Mutating a minibinder against a DUF4160 domain-containing protein

The binder covers a surface of its target, a DUF4160 domain-containing protein, where strands carrying hydrophobic and aromatic side chains are bordered by loops rich in polar and charged ones. It is an 80-residue minibinder that meets this surface mainly with helices 3 and 4.

Target sequence: MGLLKFDGVLFVVYSNDHLPRHVHGYLGETEAIADLCRDGSITLADRKDAIRPSNAKRSDVKNILDAAALRFEELVALWEKMHGKT

Starting binder: SRRRRALERFVRKMRRFMRGFPPRLRRRALEILERVRRNPDEVTTELVEFLDRNADEGGEPIRELARVLMIFVNKVILDD

Structure prediction before any mutation:
């Protein structure tokens, strides 16, 4: 797996992840899955389980997504290291 | 110490999640958890590889295990 820590957020890319390109972010008690969009934007993954726990603090989710946006290129590079160019 | 108490709470929480595992997977997860307990300053290659293979596509118990472990890694092991 690939790891990157930034602004208190631990980002993880697992070796068996599938498209679309995404990253797991961990902050506090919260996990959020963020899509690394082709247009350079970060969006919450379109999955029922994109946020864990389901009652996670919305500030944690926001901070995870904001941190991902600030490191977008590094997270894409991390994805490509694990999965190859897409 | 604070790290030991945090580890003990982590181990108790992980055992609770393992009740939802298929029996074969639960046995493997317990073996891995005991190695982490003996050597808490290292994330063992076996635990990382187990979660790496199973966390994204795994069932609810396995993904919850990965979340709790990564929160522990973030707060306790990678504290900087």
């Amino acid at each position: 797996m690939g790891l990157l820590k930034f602004d208190g957020v631990l980002f993880v890319v697992y070796s068996n992840d599938h498209l679309p390109r995404h990253v797991h972010g961990y902050l506090g008690e919260t996990e959020a899955i963020a899509d690394l969009c082709r247009d350079g934007s970060i969006t919450l993954a379109d999955r029922k389980d994109a946020i864990r726990p389901s009652n996670a603090k919305r500030s944690d989710v926001k901070n995870i997504l904001d941190a991902a946006a600030l490191r977008f290129e590094e997270l894409v590079a991390l994805w490509e290291k694990m999965h190859g160019k897409t | 110490s604070r790290r030991r108490r945090a580890l003990e709470r982590f181990v108790r929480k992980m055992r609770r999640f393992m009740r939802g595992f298929p029996p074969r997977l639960r046995r493997r997860a317990l073996e891995i958890l005991e190695r982490v307990r003996r050597n808490p300053d290292e994330v063992t290659t076996e635990l990382v590889e187990f979660l790496d293979r199973n966390a994204d596509e795994g069932g609810e118990p396995i993904r919850e295990l990965a979340r709790v472990l990564m929160i522990f890694v973030n707060k306790v092991i990678l504290d900087d």

All structures and outcomes here are computational predictions, judged at the interface rather than measured. Each round mutates the current lead, the best binder so far, and is compared with it.

1. Problem: Binder E57, in helix 3, rests against target H18. Binder N74, in helix 4, touches target L10 and hydrogen-bonds to K5 and the backbone of G8 and Y26. Is E57D with N74E expected to enhance or reduce affinity? Solution: It is expected to reduce it, so the starting design stays. The variant cannot be placed reliably on the target. Glutamate lacks asparagine's hydrogen-bond donor, a plausible cause, but the two mutations are not separated.

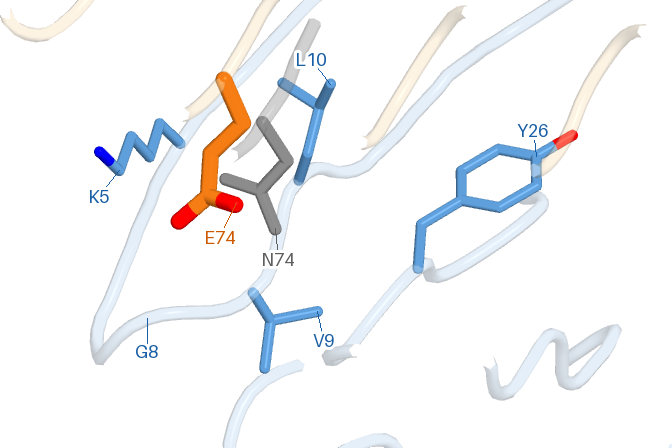
N74E near target K5, G8, L10 and Y26, with the old side chain gray, the new one orange and target residues blue. Each close-up shows one of several predicted models, with close polar atoms joined by dashes; the text counts only contacts that most of the models share.

2. Problem: Binder D52, in helix 3, touches and hydrogen-bonds to target M1 and S15. Would D52E make a stronger or weaker candidate? Solution: Neither; it is predicted to be about equivalent and is not kept. E52 trades target M1 for Y14 and N16 while retaining hydrogen bonds to S15, so gains may offset losses.

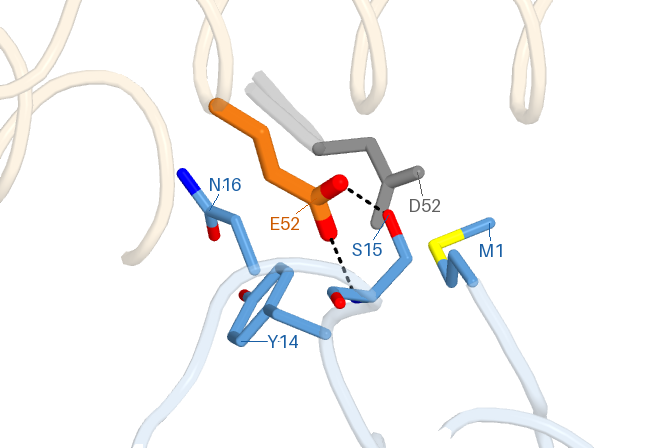
D52E with target M1, Y14, S15 and N16.

3. Problem: Binder A66, in helix 4, only grazes target Y14. Is A66Q a gain or a loss for binding? Solution: A predicted gain, and this variant becomes the current lead. Q66 packs against that loop tyrosine, as binder D52 now does too. The longer side chain probably fills space that alanine leaves open.

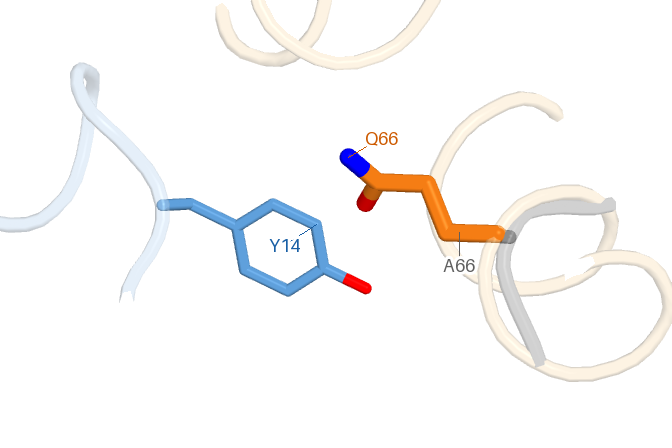
A66Q beside target Y14.

4. Problem: Binder V73, in helix 4, lightly brushes target L10. If you tried V73F, what would you anticipate for binding? Solution: A computed decline, so valine stays. F73 makes only marginal contact with target L3 and L10, suggesting that the ring adds bulk without fitting against the strands.

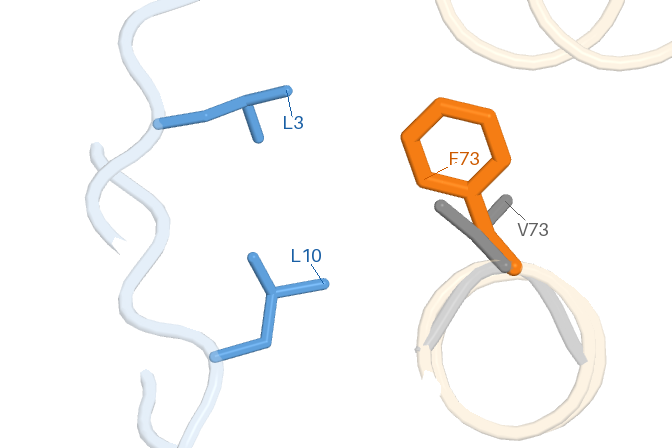
V73F with target L3 and L10.

5. Problem: In binder helix 4, E64 forms a salt bridge with target R52, and Q66 lies against target Y14. What happens to binding with E64V and Q66H together? Solution: Predicted binding decreases, and neither is kept. V64 has no lasting contact, while H66 hydrogen-bonds to target Y14 and meets Y26. The binder shifts, and its D52 loses hold of target S15. Either the missing salt bridge or the shift could be responsible.

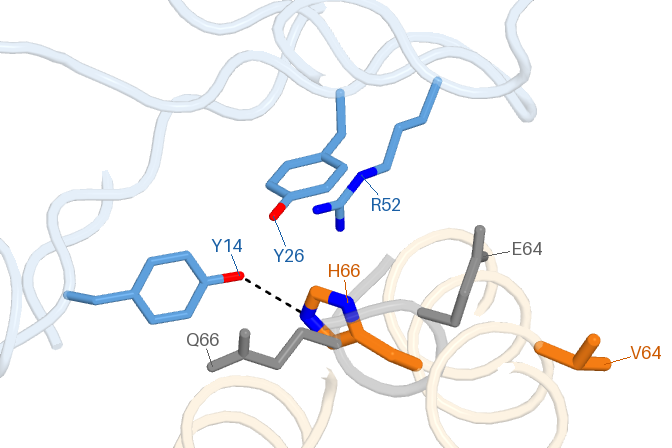
Q66H and E64V with target Y14, Y26 and R52.

6. Problem: Binder R63, in helix 4, forms salt bridges with target E31 and D49, but lies near positive R47 and against positive R52. Is R63H worth pursuing? Solution: Not for binding, which is modelled as about unchanged, so the current lead stands. H63 merely skims target R52. Relief from repulsion may balance the lost salt bridges.

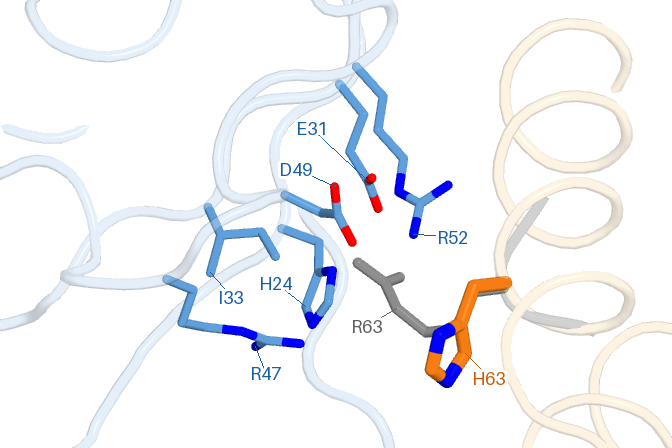
R63H among target E31, R47, D49 and R52.

7. Problem: Binder M70, in helix 4, sits on target strand residues L10, V12 and Y26. Is M70V expected to enhance or reduce affinity? Solution: It is expected to reduce it, and methionine stays. V70 retains target V12 and Y26 but loses L10. The short, branched side chain probably cannot span this hydrophobic patch.

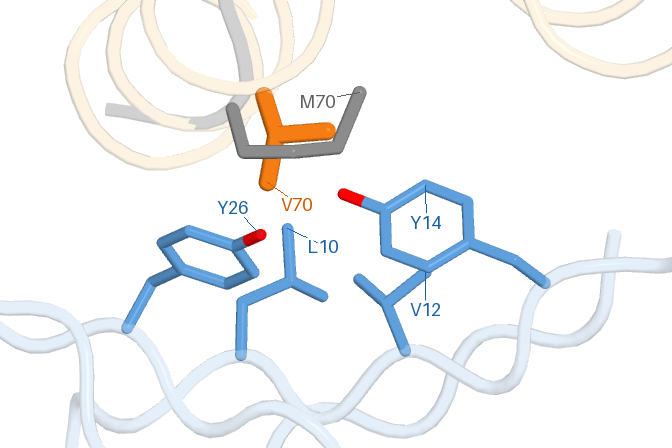
M70V with target L10, V12, Y14 and Y26.

8. Problem: Binder R63 still pairs with target E31 and D49, close to R47 and R52. Would R63A make a stronger or weaker candidate? Solution: Neither, by prediction, and it is not adopted. A63 hardly reaches target R52. Losing most of the side chain at no clear cost suggests that arginine contributes little overall.

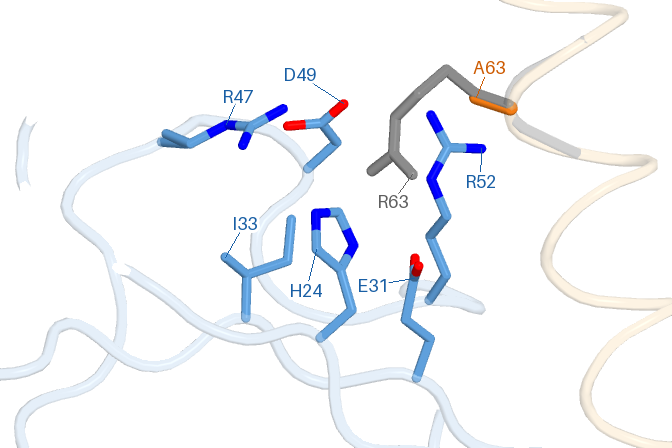
R63A among target E31, R47, D49 and R52.

9. Problem: Binder K75, in helix 4, touches target G28 and forms a salt bridge with E29. Is K75H a gain or a loss for binding? Solution: A wash in the model, so lysine stays. H75 hydrogen-bonds to the backbone of target G28, and binder V73 settles against target L10, perhaps compensating for the lost charge pair.

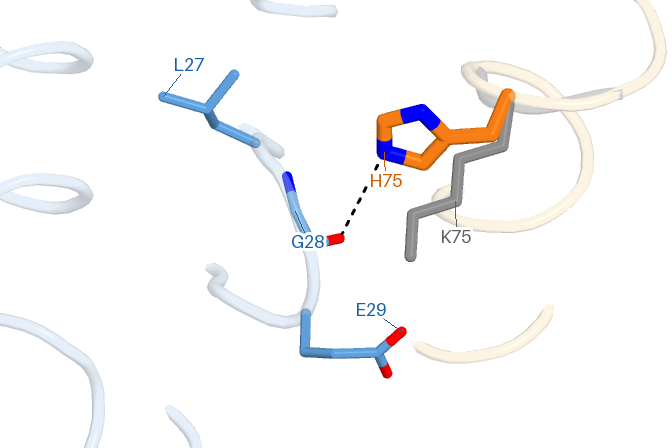
K75H beside target L27, G28 and E29.

10. Problem: R63Y puts an aromatic ring where the binder's arginine bridges target E31 and D49. What outcome for binding would you anticipate? Solution: Essentially no predicted change, and the current lead stands. Y63 makes only glancing contact with target R52. Like histidine and alanine, tyrosine seems to remove attraction and repulsion together.

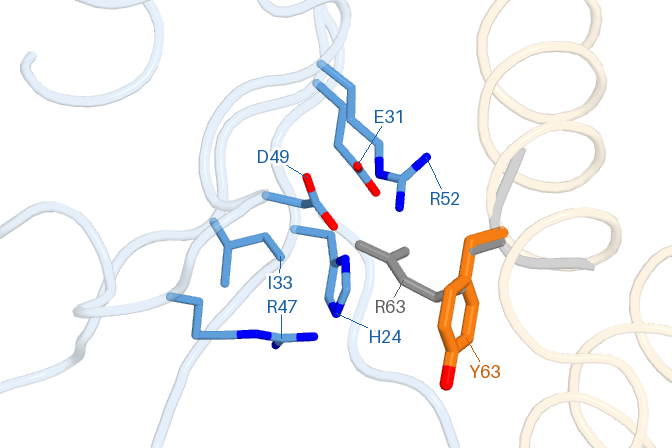
R63Y among target E31, R47, D49 and R52.

11. Problem: Binder I71, in helix 4, leans on target loop residue E29. Suppose I71R is introduced: what happens to binding? Solution: Computed binding decreases, so isoleucine stays. R71 touches target E29 without forming a salt bridge. Binder R67 now lies near target R52, and binder R63 loses its bridge to target D49. Another positive charge may unsettle this arginine-rich region.

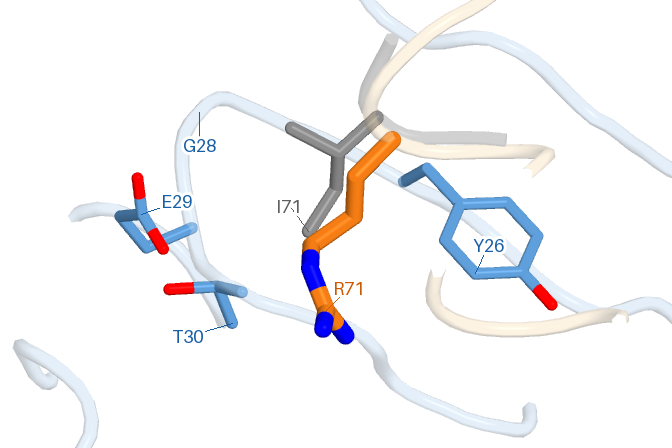
I71R with target Y26, G28, E29 and T30.

12. Problem: Binder D80, at the chain's end, has no persistent contact with the target. Is D80E worth pursuing? Solution: Not for binding, which is predicted to stay about the same, so it is left out. E80 also makes no lasting contact, consistent with a conservative swap outside the interface.

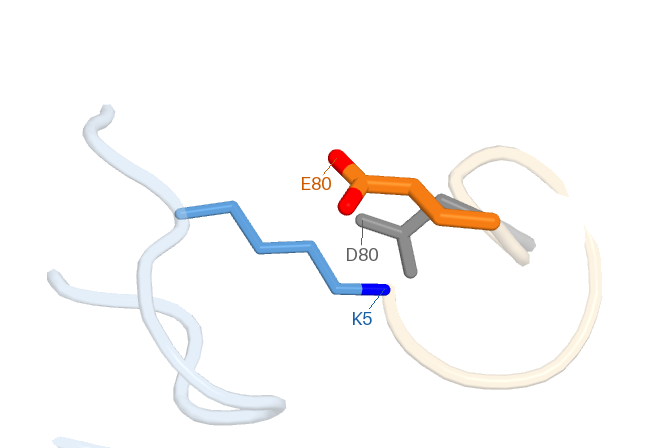
D80E with target K5.

13. Problem: Binder M70 covers target L10, V12 and Y26, while binder N74 hydrogen-bonds to target K5, G8 and Y26. Is M70F with N74T expected to enhance or reduce affinity? Solution: It is expected to reduce it greatly, and both are dropped. No dependable binding arrangement emerges. A rigid ring may fit poorly, and threonine may fall short of asparagine's partners, but neither mutation can be blamed individually.

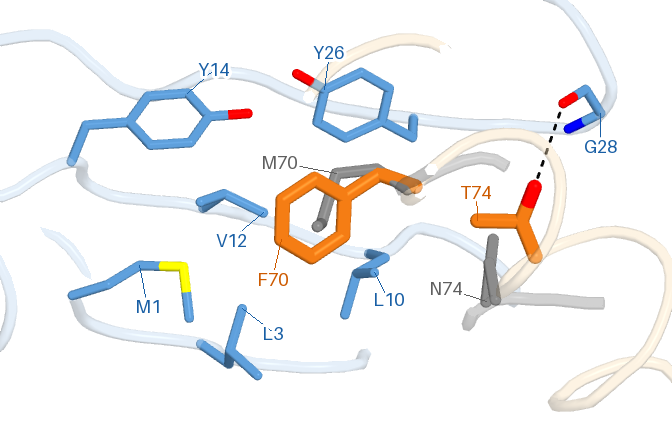
M70F and N74T with target L3, L10, V12, Y26 and G28.

14. Problem: Binder N74 touches target L10 and hydrogen-bonds to K5 and the backbone of G8 and Y26. Would N74L alone make a stronger or weaker candidate? Solution: Weaker, the model predicts, so asparagine stays. L74 rests against target K5 and L10, but the hydrogen bonds vanish. Since leucine is similar in size, the polar amide is probably what matters.

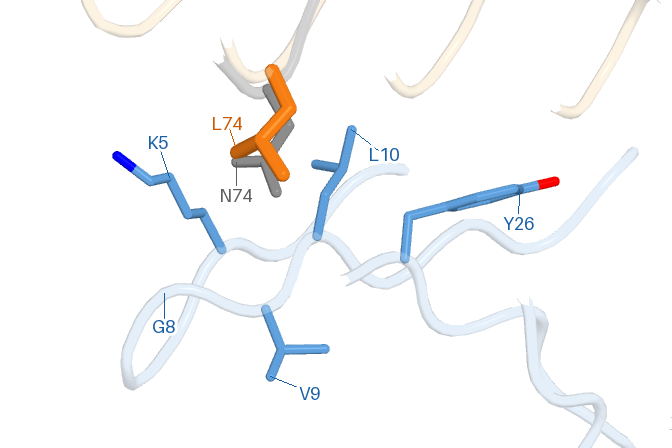
N74L near target K5, G8, L10 and Y26.

15. Problem: In the current lead, D56 of helix 3 lies against target loop residue N16. Is D56E a gain or a loss for binding? Solution: A computed gain, and E56 is carried forward. It touches the same target residue and bears the same charge, so the contacts do not explain the improvement.

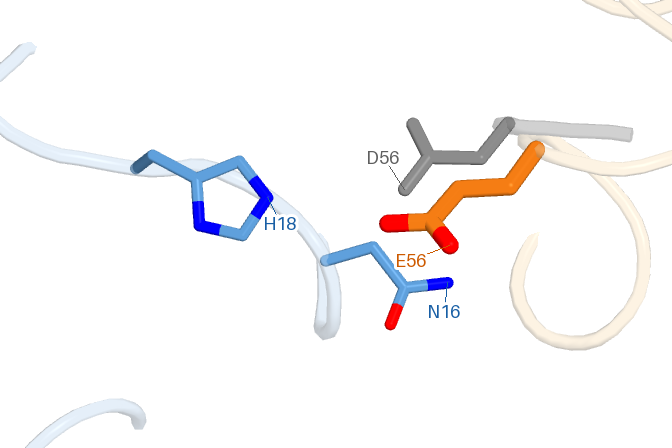
D56E beside target N16 and H18.

16. Problem: Binder T45, in helix 3, makes no consistent target contact. If you tried T45M, what would you anticipate for binding? Solution: A predicted improvement, and M45 joins the current lead. It reaches target L3, while binder V73 closes on target L10. The long, nonpolar side chain likely extends coverage of the hydrophobic strands.

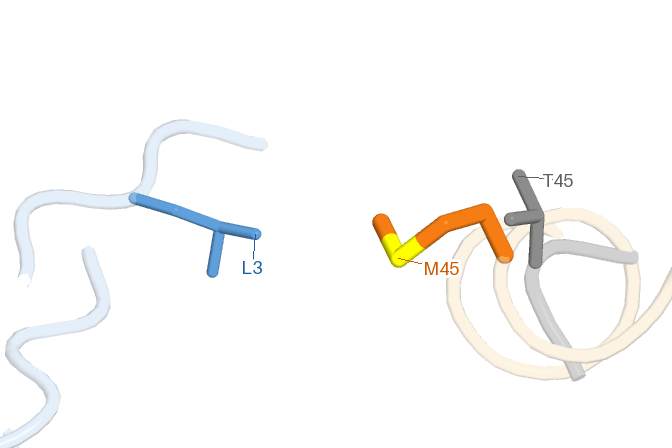
T45M beside target L3.

17. Problem: Binder V48, in helix 3, presses against target M1. What happens to binding with V48G? Solution: Modelled binding stays put, and the current lead is unchanged. G48 scarcely meets target M1, but binder E49 and D52 gain hydrogen bonds to the backbone of target M1 and N16, respectively. These may make up for the lost packing.

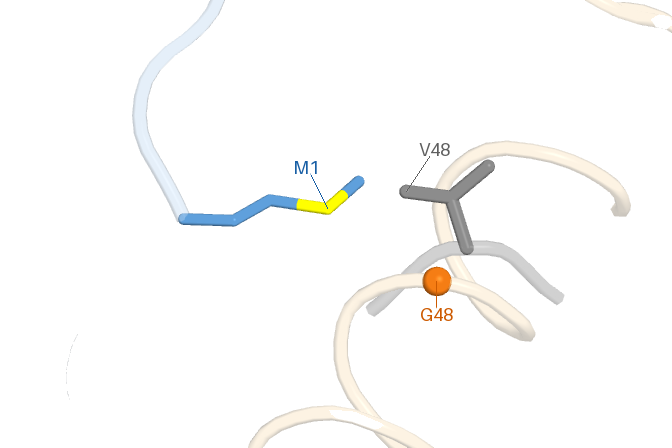
V48G beside target M1.

18. Problem: Binder F21, in a loop, has no stable target contact, and binder V48 rests on target M1. Is F21L with V48G worth pursuing? Solution: Yes, it is predicted to bind better, and both are kept. L21 makes no lasting contact, G48 grazes target M1, and the hydrogen bonds gained in round 17 reappear. Binder R63 also meets target I33. Because V48G alone is neutral, F21L appears to tip the balance, at least alongside G48, though its contacts do not show how.

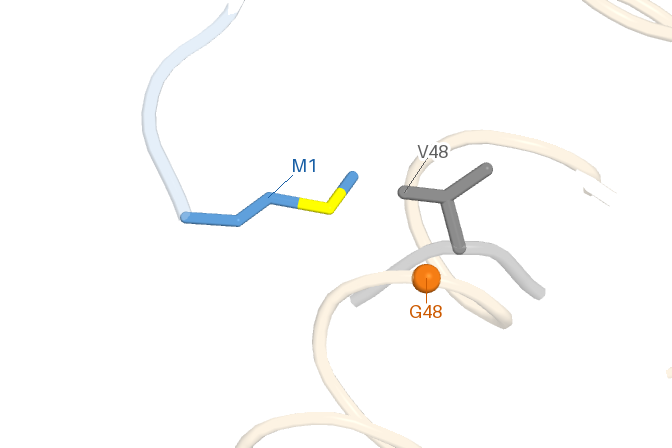
V48G with target M1.

The best design overall carries F21L, T45M, V48G, D56E and A66Q. Its interface is confidently modelled, and it is predicted to bind far better than the start.

Final binder: SRRRRALERFVRKMRRFMRGLPPRLRRRALEILERVRRNPDEVTMELGEFLDRNAEEGGEPIRELQRVLMIFVNKVILDD

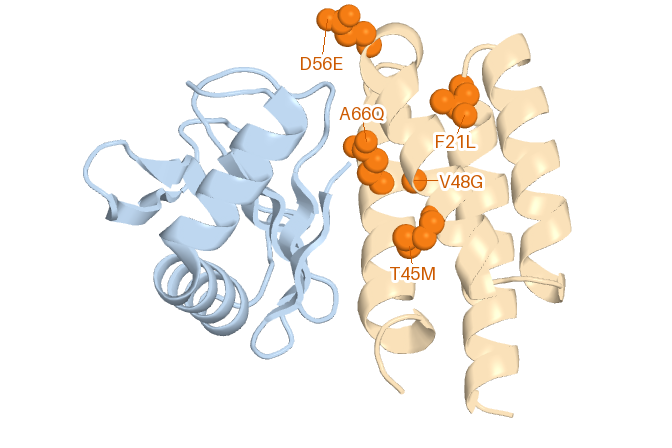
The whole final complex, with the target pale blue, the binder pale orange and side chains that differ from the start as orange spheres.

Against this target, the predictions favor hydrophobic cover over the strands, secured by hydrogen bonds at the edges. Binder position 70 suits a long, flexible methionine, which in the final design spans target M1, L3, L10, V12 and Y26. Binder position 74 suits asparagine, which bonds to target K5 and the backbone of G8 and Y26. Added reach helps at binder 45, where methionine meets target L3, and at binder 66, where glutamine meets target Y14. Binder E56, and L21 together with G48, are also favored, for less clear reasons.

The predictions are more tolerant around the target's loops: binder 63 accepts histidine, alanine or tyrosine, 75 accepts histidine, and 52 accepts either acid. A salt bridge therefore need not mark an essential residue. In the binder, the predictions disfavor shortening M70 to valine, replacing the N74 amide, enlarging V73 to phenylalanine, swapping I71 for arginine, and combining E64V with Q66H.